Designing a minibinder against an Onchocercidae exonuclease domain

The surface this binder covers is a patch of mostly hydrophobic strand residues, bordered by loops carrying polar and charged side chains. It belongs to an exonuclease domain-containing protein from Onchocercidae, and the sequence used may be just one domain. All structures and effects here come from comparing computer predictions of the interface, and none is measured.

Target: MQTVDRDVFTINKQDFDYFLVLDFEATCEEGIKIMPHQEIIEFPVIQLSGKNLEEVGRFHRYVRPTERPILTSFCTDLTGIVQETVESQASLPEVLDAFDKWLLDLNLINTDHSMKSLFTFITSGDWDLGVLLPSEANYRNLELPEQAF

Starting binder, 63 residues: MRDRSLAELLMEALEDHIDYSEANPVPDDEPVRLVVTQGSQRIVADLTEAQAERALAALRSLR

The predicted pose of the binder on its target:
């Protein structure tokens, strides 16, 4: 006799009101670690409804690299981002301030950076939020809000 | 081999669904359930065929 054990891990509808899908682009050099530090050059975020995955918001900025301001040809070939696109843009600290304001304006966070809506980031692996952003923020002595990242 | 992110899995699930529905057309209001799991994270979304198409387009615009 074989019993069918319905593992009632109730299929949880996800708990989140929103997903923030994020995929940075950054400076790079072929075959070696870029010096003096890798820098984010594109900061795109899509807000999806947690219910039906409709896009309900979008934050998109290019970012001017300040420590190594001239993109390598390798980087442009890989990312599609040309020098002229980044040269006139705000730097990472300014873009982070703009992103924080965007989160506030959408009622995703309170003024103390605590969550107001329940959201989570979706990224391509652990690199963008686990390594890339923290590493550049530390290099620049920037504080990142814990609740937002 | 690196584990794929939740975003990559979501895009793949949408692409697979849309490829199937292009070969086997369904109405725009046809219900679709997507279940995507990575580790302890889970997306369960109930949407229409039209919403699935828009979600895929939005995710592709990010890349």
């Amino acid at each position: 006799m074989q019993t069918v054990d319905r593992d009632v891990f109730t299929i949880n509808k996800q708990d989140f009101d929103y997903f923030l899908v994020l995929d940075f682009e950054a400076t790079c050099e072929e075959g070696i670690k870029i010096m003096p530090h890798q820098e984010i050059i594109e900061f795109p975020v899509i807000q999806l409804s947690g219910k039906n995955l409709e896009e309900v918001g979008r934050f998109h900025r290019y970012v001017r690299p300040t420590e190594r301001p001239i993109l390598t040809s390798f980087c442009t070939d890989l990312t599609g981002i040309v020098q002229e696109t980044v040269e006139s843009q705000a730097s990472l600290p300014e873009v982070l301030d703009a992103f924080d304001k965007w989160l506030l304006d959408l009622n995703l966070i309170n003024t103390d950076h605590s969550m107001k809506s329940l959201f989570t980031f979706i990224t391509s692996g652990d690199w963008d939020l686990g390594v890339l952003l923290p590493s550049e923020a530390n290099y620049r002595n920037l504080e990142l809000p814990e609740q937002a990242f | 081999m690196r584990d794929r992110s939740l975003a990559e899995l979501l895009m793949e699930a949408l692409e697979d669904h849309i490829d199937y529905s292009e070969a086997n057309p369904v109405p725009d209001d046809e219900p679709v359930r997507l279940v995507v799991t990575q580790g302890s994270q889970r997306i369960v979304a109930d949407l229409t065929e039209a919403q699935a198409e828009r979600a895929l387009a939005a995710l592709r615009s990010l890349r």

The binder's first helix lies against target I122, T123 and S124, its second strand meets target F19 and L53, and its second helix runs from target N52 to V21, P44 and I46. Mutations are always in the binder, and each variant is compared with the parent, the best design so far.

We begin with S61Q, in the second helix, where the serine hydrogen bonds to target R58. By the model's reckoning, the variant is a weaker binder than the parent, and it cannot be placed reliably. Glutamine can also accept a hydrogen bond, but may be too long to make this one.

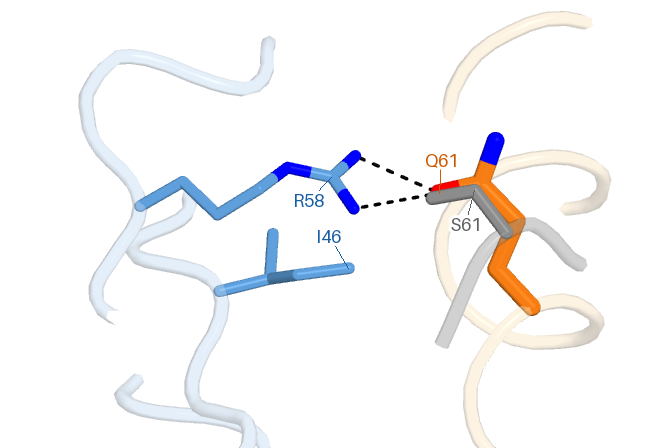
S61Q near target I46 and R58, with the old side chain gray, the new one orange and target residues blue. The close-ups each come from a single predicted structure, whose polar contacts are dashed; a bond that most other predictions lack is treated as absent in the text.

L47I changes a leucine in the loop before the second helix, resting against target N52. With L47I in place, predicted binding is much stronger. Isoleucine keeps that contact, while binder Q51 stops packing against target E54. The contacts don't explain the gain, though branching nearer the backbone might steady the loop. This variant becomes the parent.

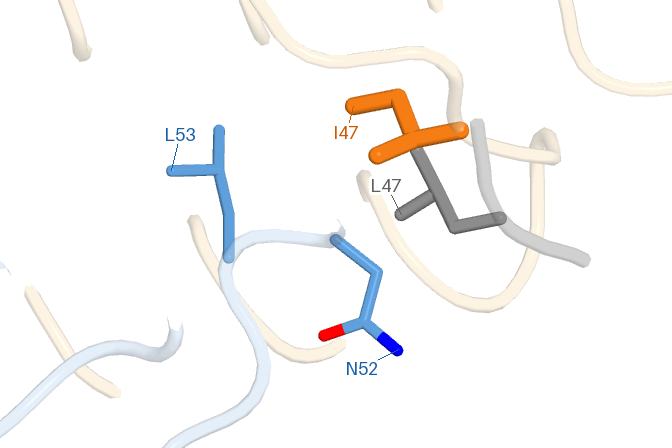
L47I beside target N52 and L53.

A13V enlarges a first-helix alanine with no consistent target contact. The mutation gives a predicted affinity that is badly compromised, with no dependable binding mode. Valine suits helices less well than alanine, so the trouble may lie in the binder's own fold.

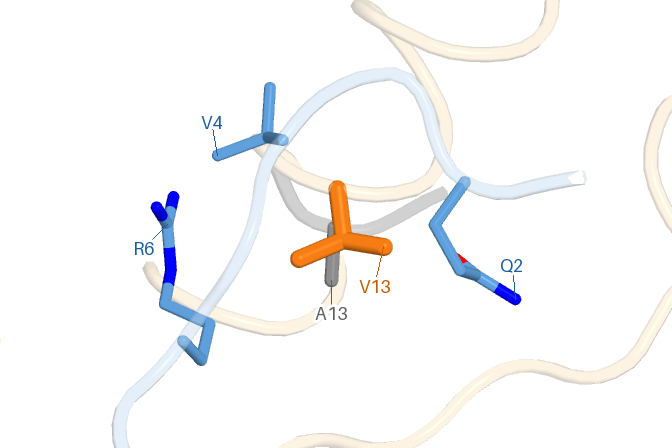
A13V with target Q2, V4 and R6.

D46N removes the charge from a loop aspartate that grazes target K51 and N52. In silico, it should lower affinity sharply. Asparagine brushes only K51, although binder E8 regains a hydrogen bond to target S124 and binder Q51 again meets target E54. Perhaps the negative charge matters near the target's lysines.

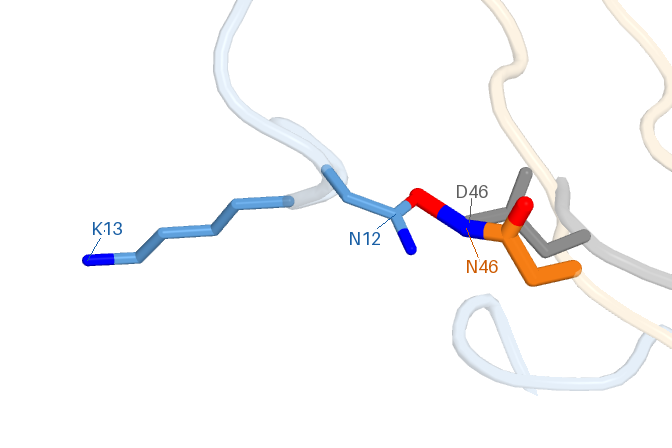
D46N with target N12 and K13.

I47R puts a long, charged side chain in place of the isoleucine against target N52. The model rates this a far weaker binder than the parent and finds no convincing pose. Arginine may be too bulky here, or unwelcome near target K51.

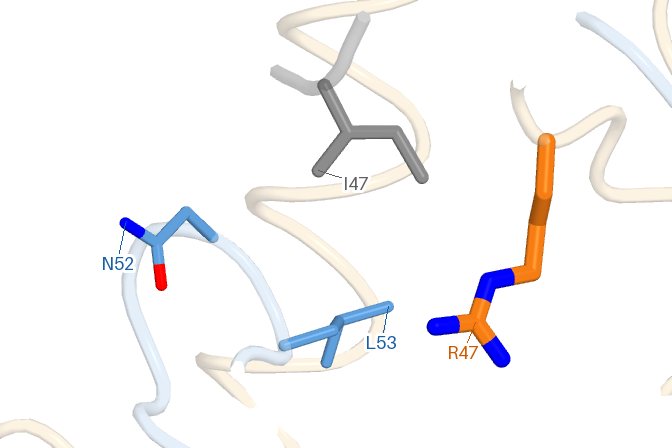
I47R, laid onto the parent's pose, beside target N52 and L53.

Y20W+A58Y enlarges a residue in each helix. Binder Y20 has no regular target contact, and A58 lightly touches target I46, E55 and R58. With both in place, computed binding is much weaker and the pose is uncertain. Tyrosine could crowd the interface, but the tryptophan may share the blame.

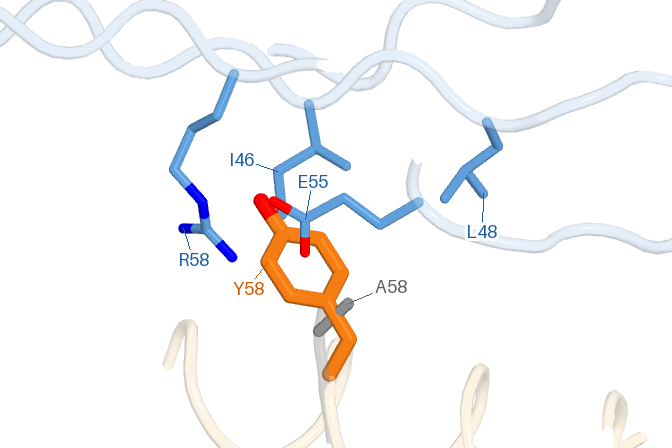
A58Y, laid onto the parent's pose, among target I46, L48, E55 and R58.

R33K+S61K replaces a loop arginine that skims target T3 and V4, along with the serine bonded to target R58. Together they give a modelled affinity that is reduced. Neither lysine holds a target contact, though binder L62 picks up target L22. Trading a hydrogen bond for a positive charge near R58 is a plausible cost, but R33K could contribute.

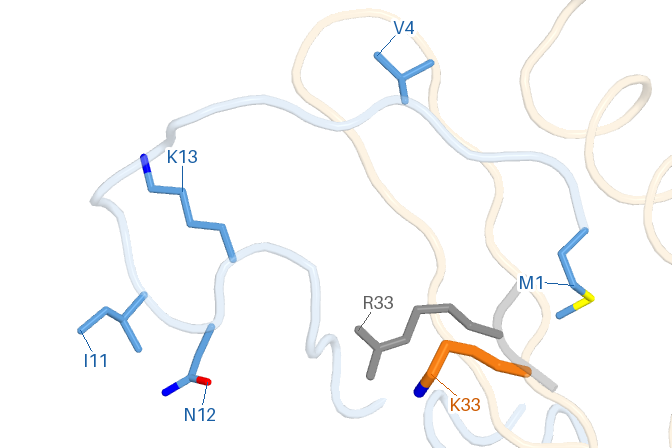
R33K with target M1, V4, I11, N12 and K13.

V26I+I47P alters a loop valine with no lasting target contact and the isoleucine against target N52. In silico, the pair should raise affinity. Proline keeps the N52 contact, and I26 still makes none. Elsewhere, binder D46 forms a backbone-to-backbone hydrogen bond with target K51, binder L34 meets target L53, and binder R33 bonds to the backbone of target N12. Proline may fix the loop in a useful shape, though its effect is not separated from that of V26I. Both mutations go into the new parent.

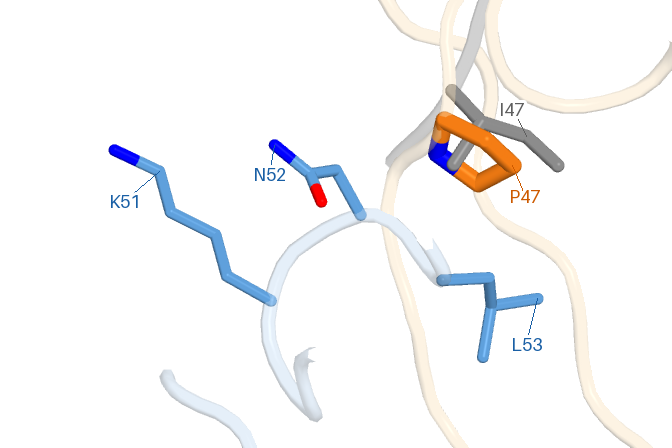
I47P beside target K51, N52 and L53.

I43V+P47L shortens a strand isoleucine lying against target F19 and I122, and restores the original leucine by target N52. By the model's reckoning, this is a much weaker binder, with no settled position on the target. Thinner hydrophobic packing and a looser loop are both possible causes.

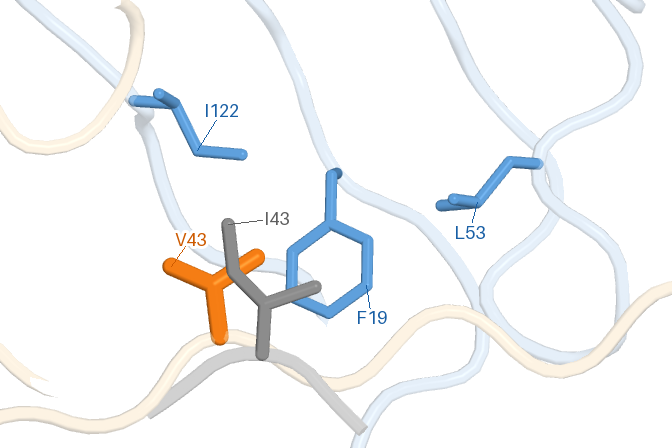
I43V, laid onto the parent's pose, near target F19, L53 and I122.

L62N makes a polar residue of the second-helix leucine nestled against target V21, P44 and I46. With it in place, predicted binding is far weaker. Asparagine keeps P44 and I46 but loses V21. The binder shifts, and hydrogen bonds from its R33 to target N12 and from its V44 backbone to target Q14 disappear. An amide probably gains little in such a greasy spot.

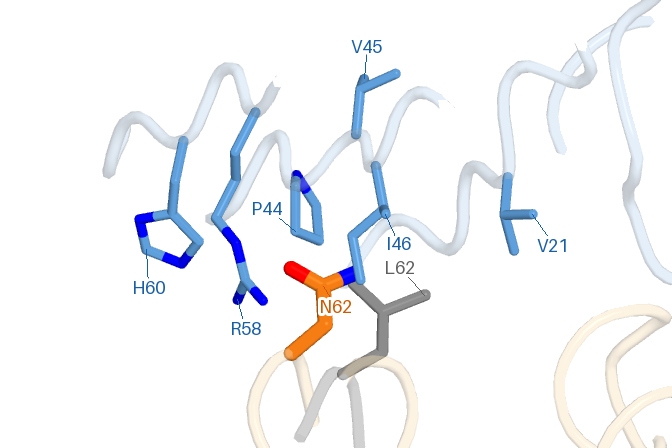
L62N among target V21, P44, I46 and R58.

L10N replaces a first-helix leucine in light contact with target L48, L53 and I122. The expected affinity is severely compromised. Asparagine holds no target contact, and the binder adopts a different pose. The leucine may support both the binder's core and its hydrophobic face.

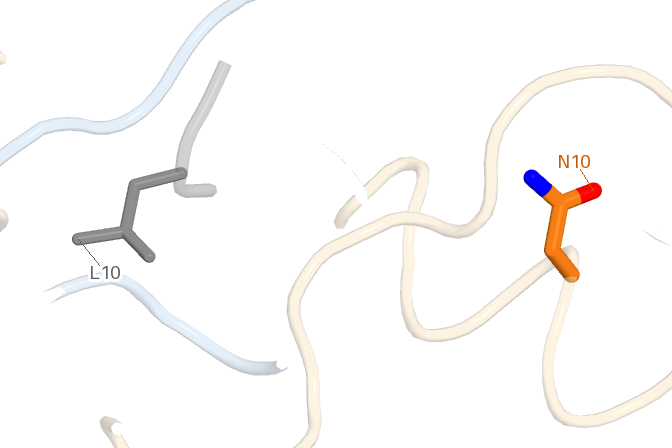
L10N, with the parent laid onto the new pose and no target residue close enough to draw.

P47I+A55L returns isoleucine to the position by target N52 and enlarges a second-helix alanine that sits against target L53. In silico, the pair should lower affinity greatly, and no trustworthy pose emerges. Isoleucine served an earlier parent well, so suspicion falls on crowding by binder L55, although that mutation is not tested alone.

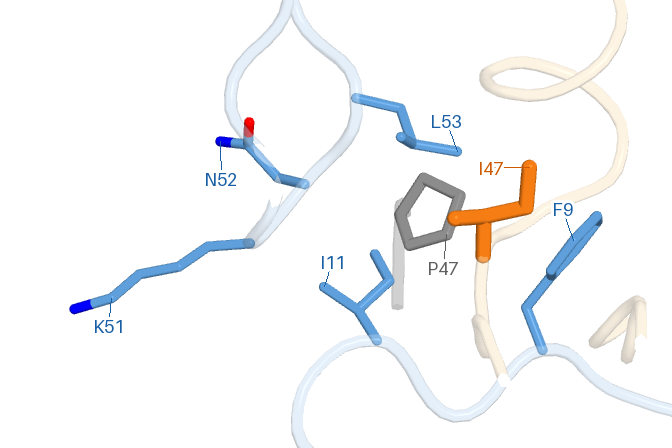
P47I with target F9, I11, K51, N52 and L53.

R54Y swaps out the second-helix arginine that forms a salt bridge with target E54. The model makes this variant a far weaker binder than the parent. Tyrosine finds no stable partner, and binder R33 loses its bond to target N12. The missing charge pair is the likeliest reason.

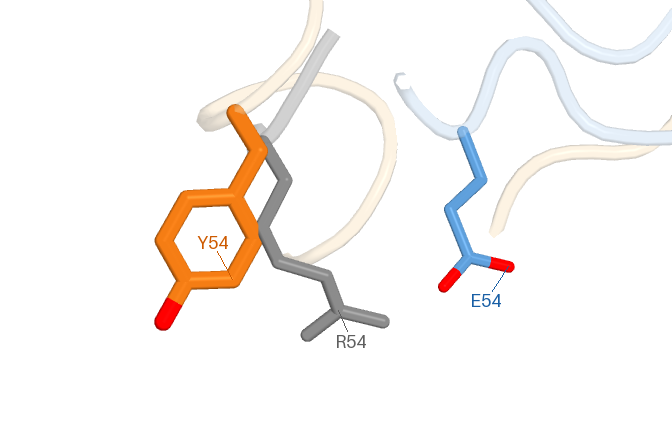
R54Y beside target E54.

V44S changes a strand valine whose backbone hydrogen bonds to target Q14. With serine in place, predicted binding is about the same, and the parent stays. The bond is gone and serine only brushes target F19 and G50, suggesting that neither the bond nor the valine is essential.

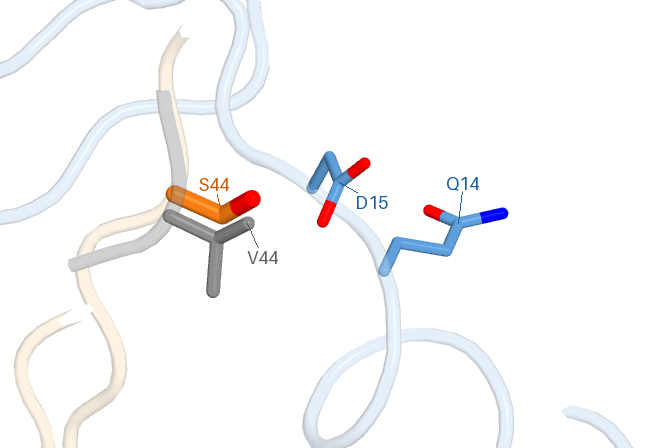
V44S near target Q14 and D15.

V44D puts a negative charge at that same position by target Q14. Computed affinity is roughly conserved, so the parent again stays. Aspartate rests against Q14, while binder R33 loses its bond to target N12. This side chain is probably exposed enough to tolerate varied chemistry.

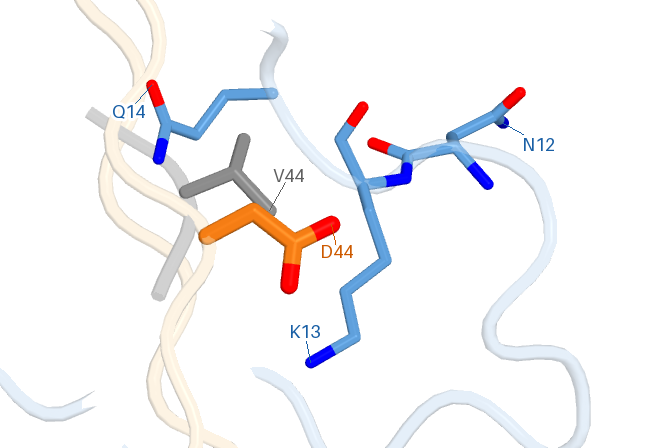
V44D near target N12, K13 and Q14.

E8D+A45F shortens a first-helix glutamate with no persistent target contact in this parent, and enlarges the strand alanine against target L53. In silico, affinity should fall steeply, and the model cannot dock the variant with confidence. Phenylalanine may not fit against L53, and aspartate may also weaken the helix.

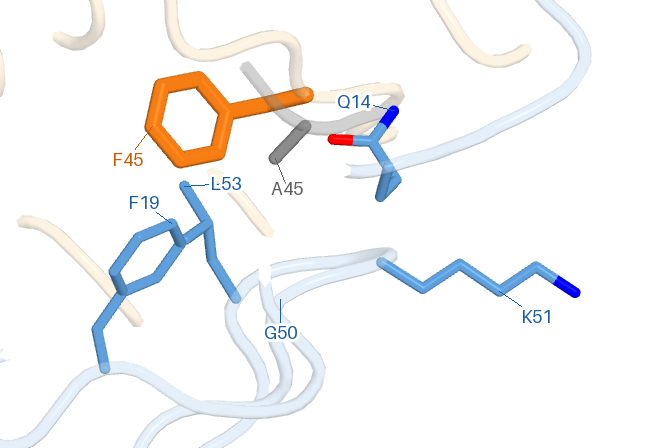
A45F among target Q14, F19, G50, K51 and L53.

S5D+R33Y changes two loop residues: the serine touching target S124, and the arginine that lies against target N12 and bonds to its backbone. By the model's reckoning, the variant binds much more weakly. Aspartate bonds to the backbone of target G125, and tyrosine moves to target R6. These contacts apparently fail to replace the old ones, but either mutation could be responsible.

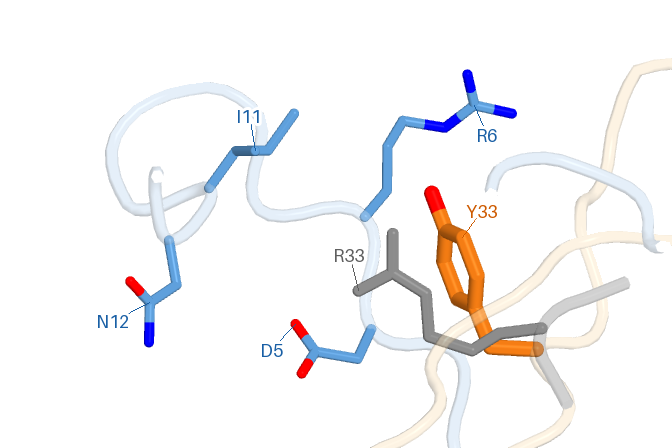
R33Y with target D5, R6, I11 and N12.

A7L enlarges a first-helix alanine that only just reaches target V21, I122 and T123. With A7L in place, predicted binding is stronger. Leucine sits firmly against these residues and target S124, although binder V44 loses its backbone bond to target Q14. The larger side chain seems to fill spare room over the hydrophobic strands. This variant becomes the parent.

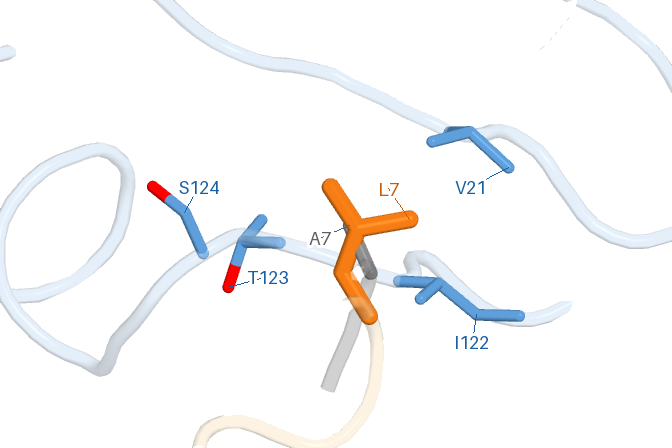
A7L against target V21, I122, T123 and S124.

R33L+L62I removes an arginine now close to the like-charged target K13, and reshapes the leucine against target V21, P44 and I46. The pair gives a predicted affinity that is lower. Binder L33 makes no steady contact, I62 keeps the leucine's partners, and binder R63 gains a salt bridge to target D23. The contacts offer no clear explanation, and neither mutation can be singled out.

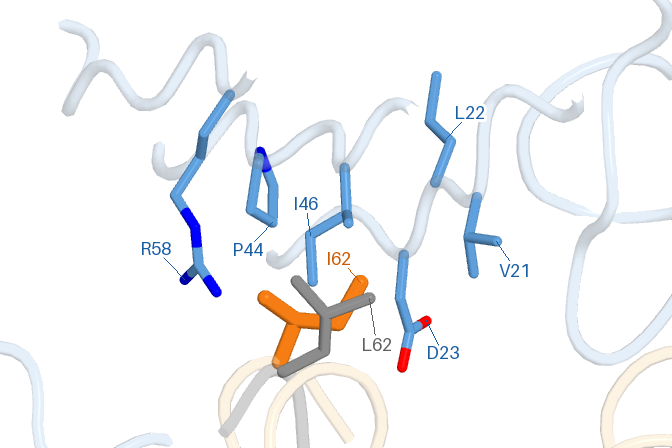
L62I among target V21, L22, D23, P44, I46 and R58.

The best design overall carries A7L+V26I+L47P relative to the start. It is predicted to bind far better than the starting design, with a confidently modelled interface.

Final binder: MRDRSLLELLMEALEDHIDYSEANPIPDDEPVRLVVTQGSQRIVADPTEAQAERALAALRSLR

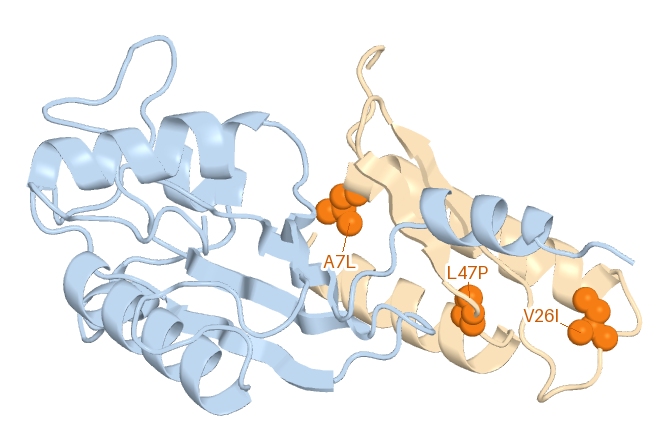
The final complex, with the target pale blue, the binder pale orange and side chains that differ from the start as orange spheres.

The predictions favor a binder that covers the target's hydrophobic strands with aliphatic side chains. Leucine at binder 7 fills the space by target V21 and I122, and leucine at 62 covers target V21, P44 and I46. Binder L6, I43 and L59 extend that face, with L10 apparently supporting it. Against target L53, alanines at binder 45 and 55 look safest, though larger residues were tried only alongside other mutations.

Around the rim, the predictions favor a compact residue at binder 47 against target N52, with proline paired with I26 doing best. They also favor aspartate at 46 by target K51, arginine at 54 for target E54, and serine at 61 for target R58. Binder 44 accepts serine or aspartate with little change. The things to avoid are polar replacements at 10 and 62, arginine at 47, long side chains at 61, valine at 13, and loss of the charges at 46 and 54.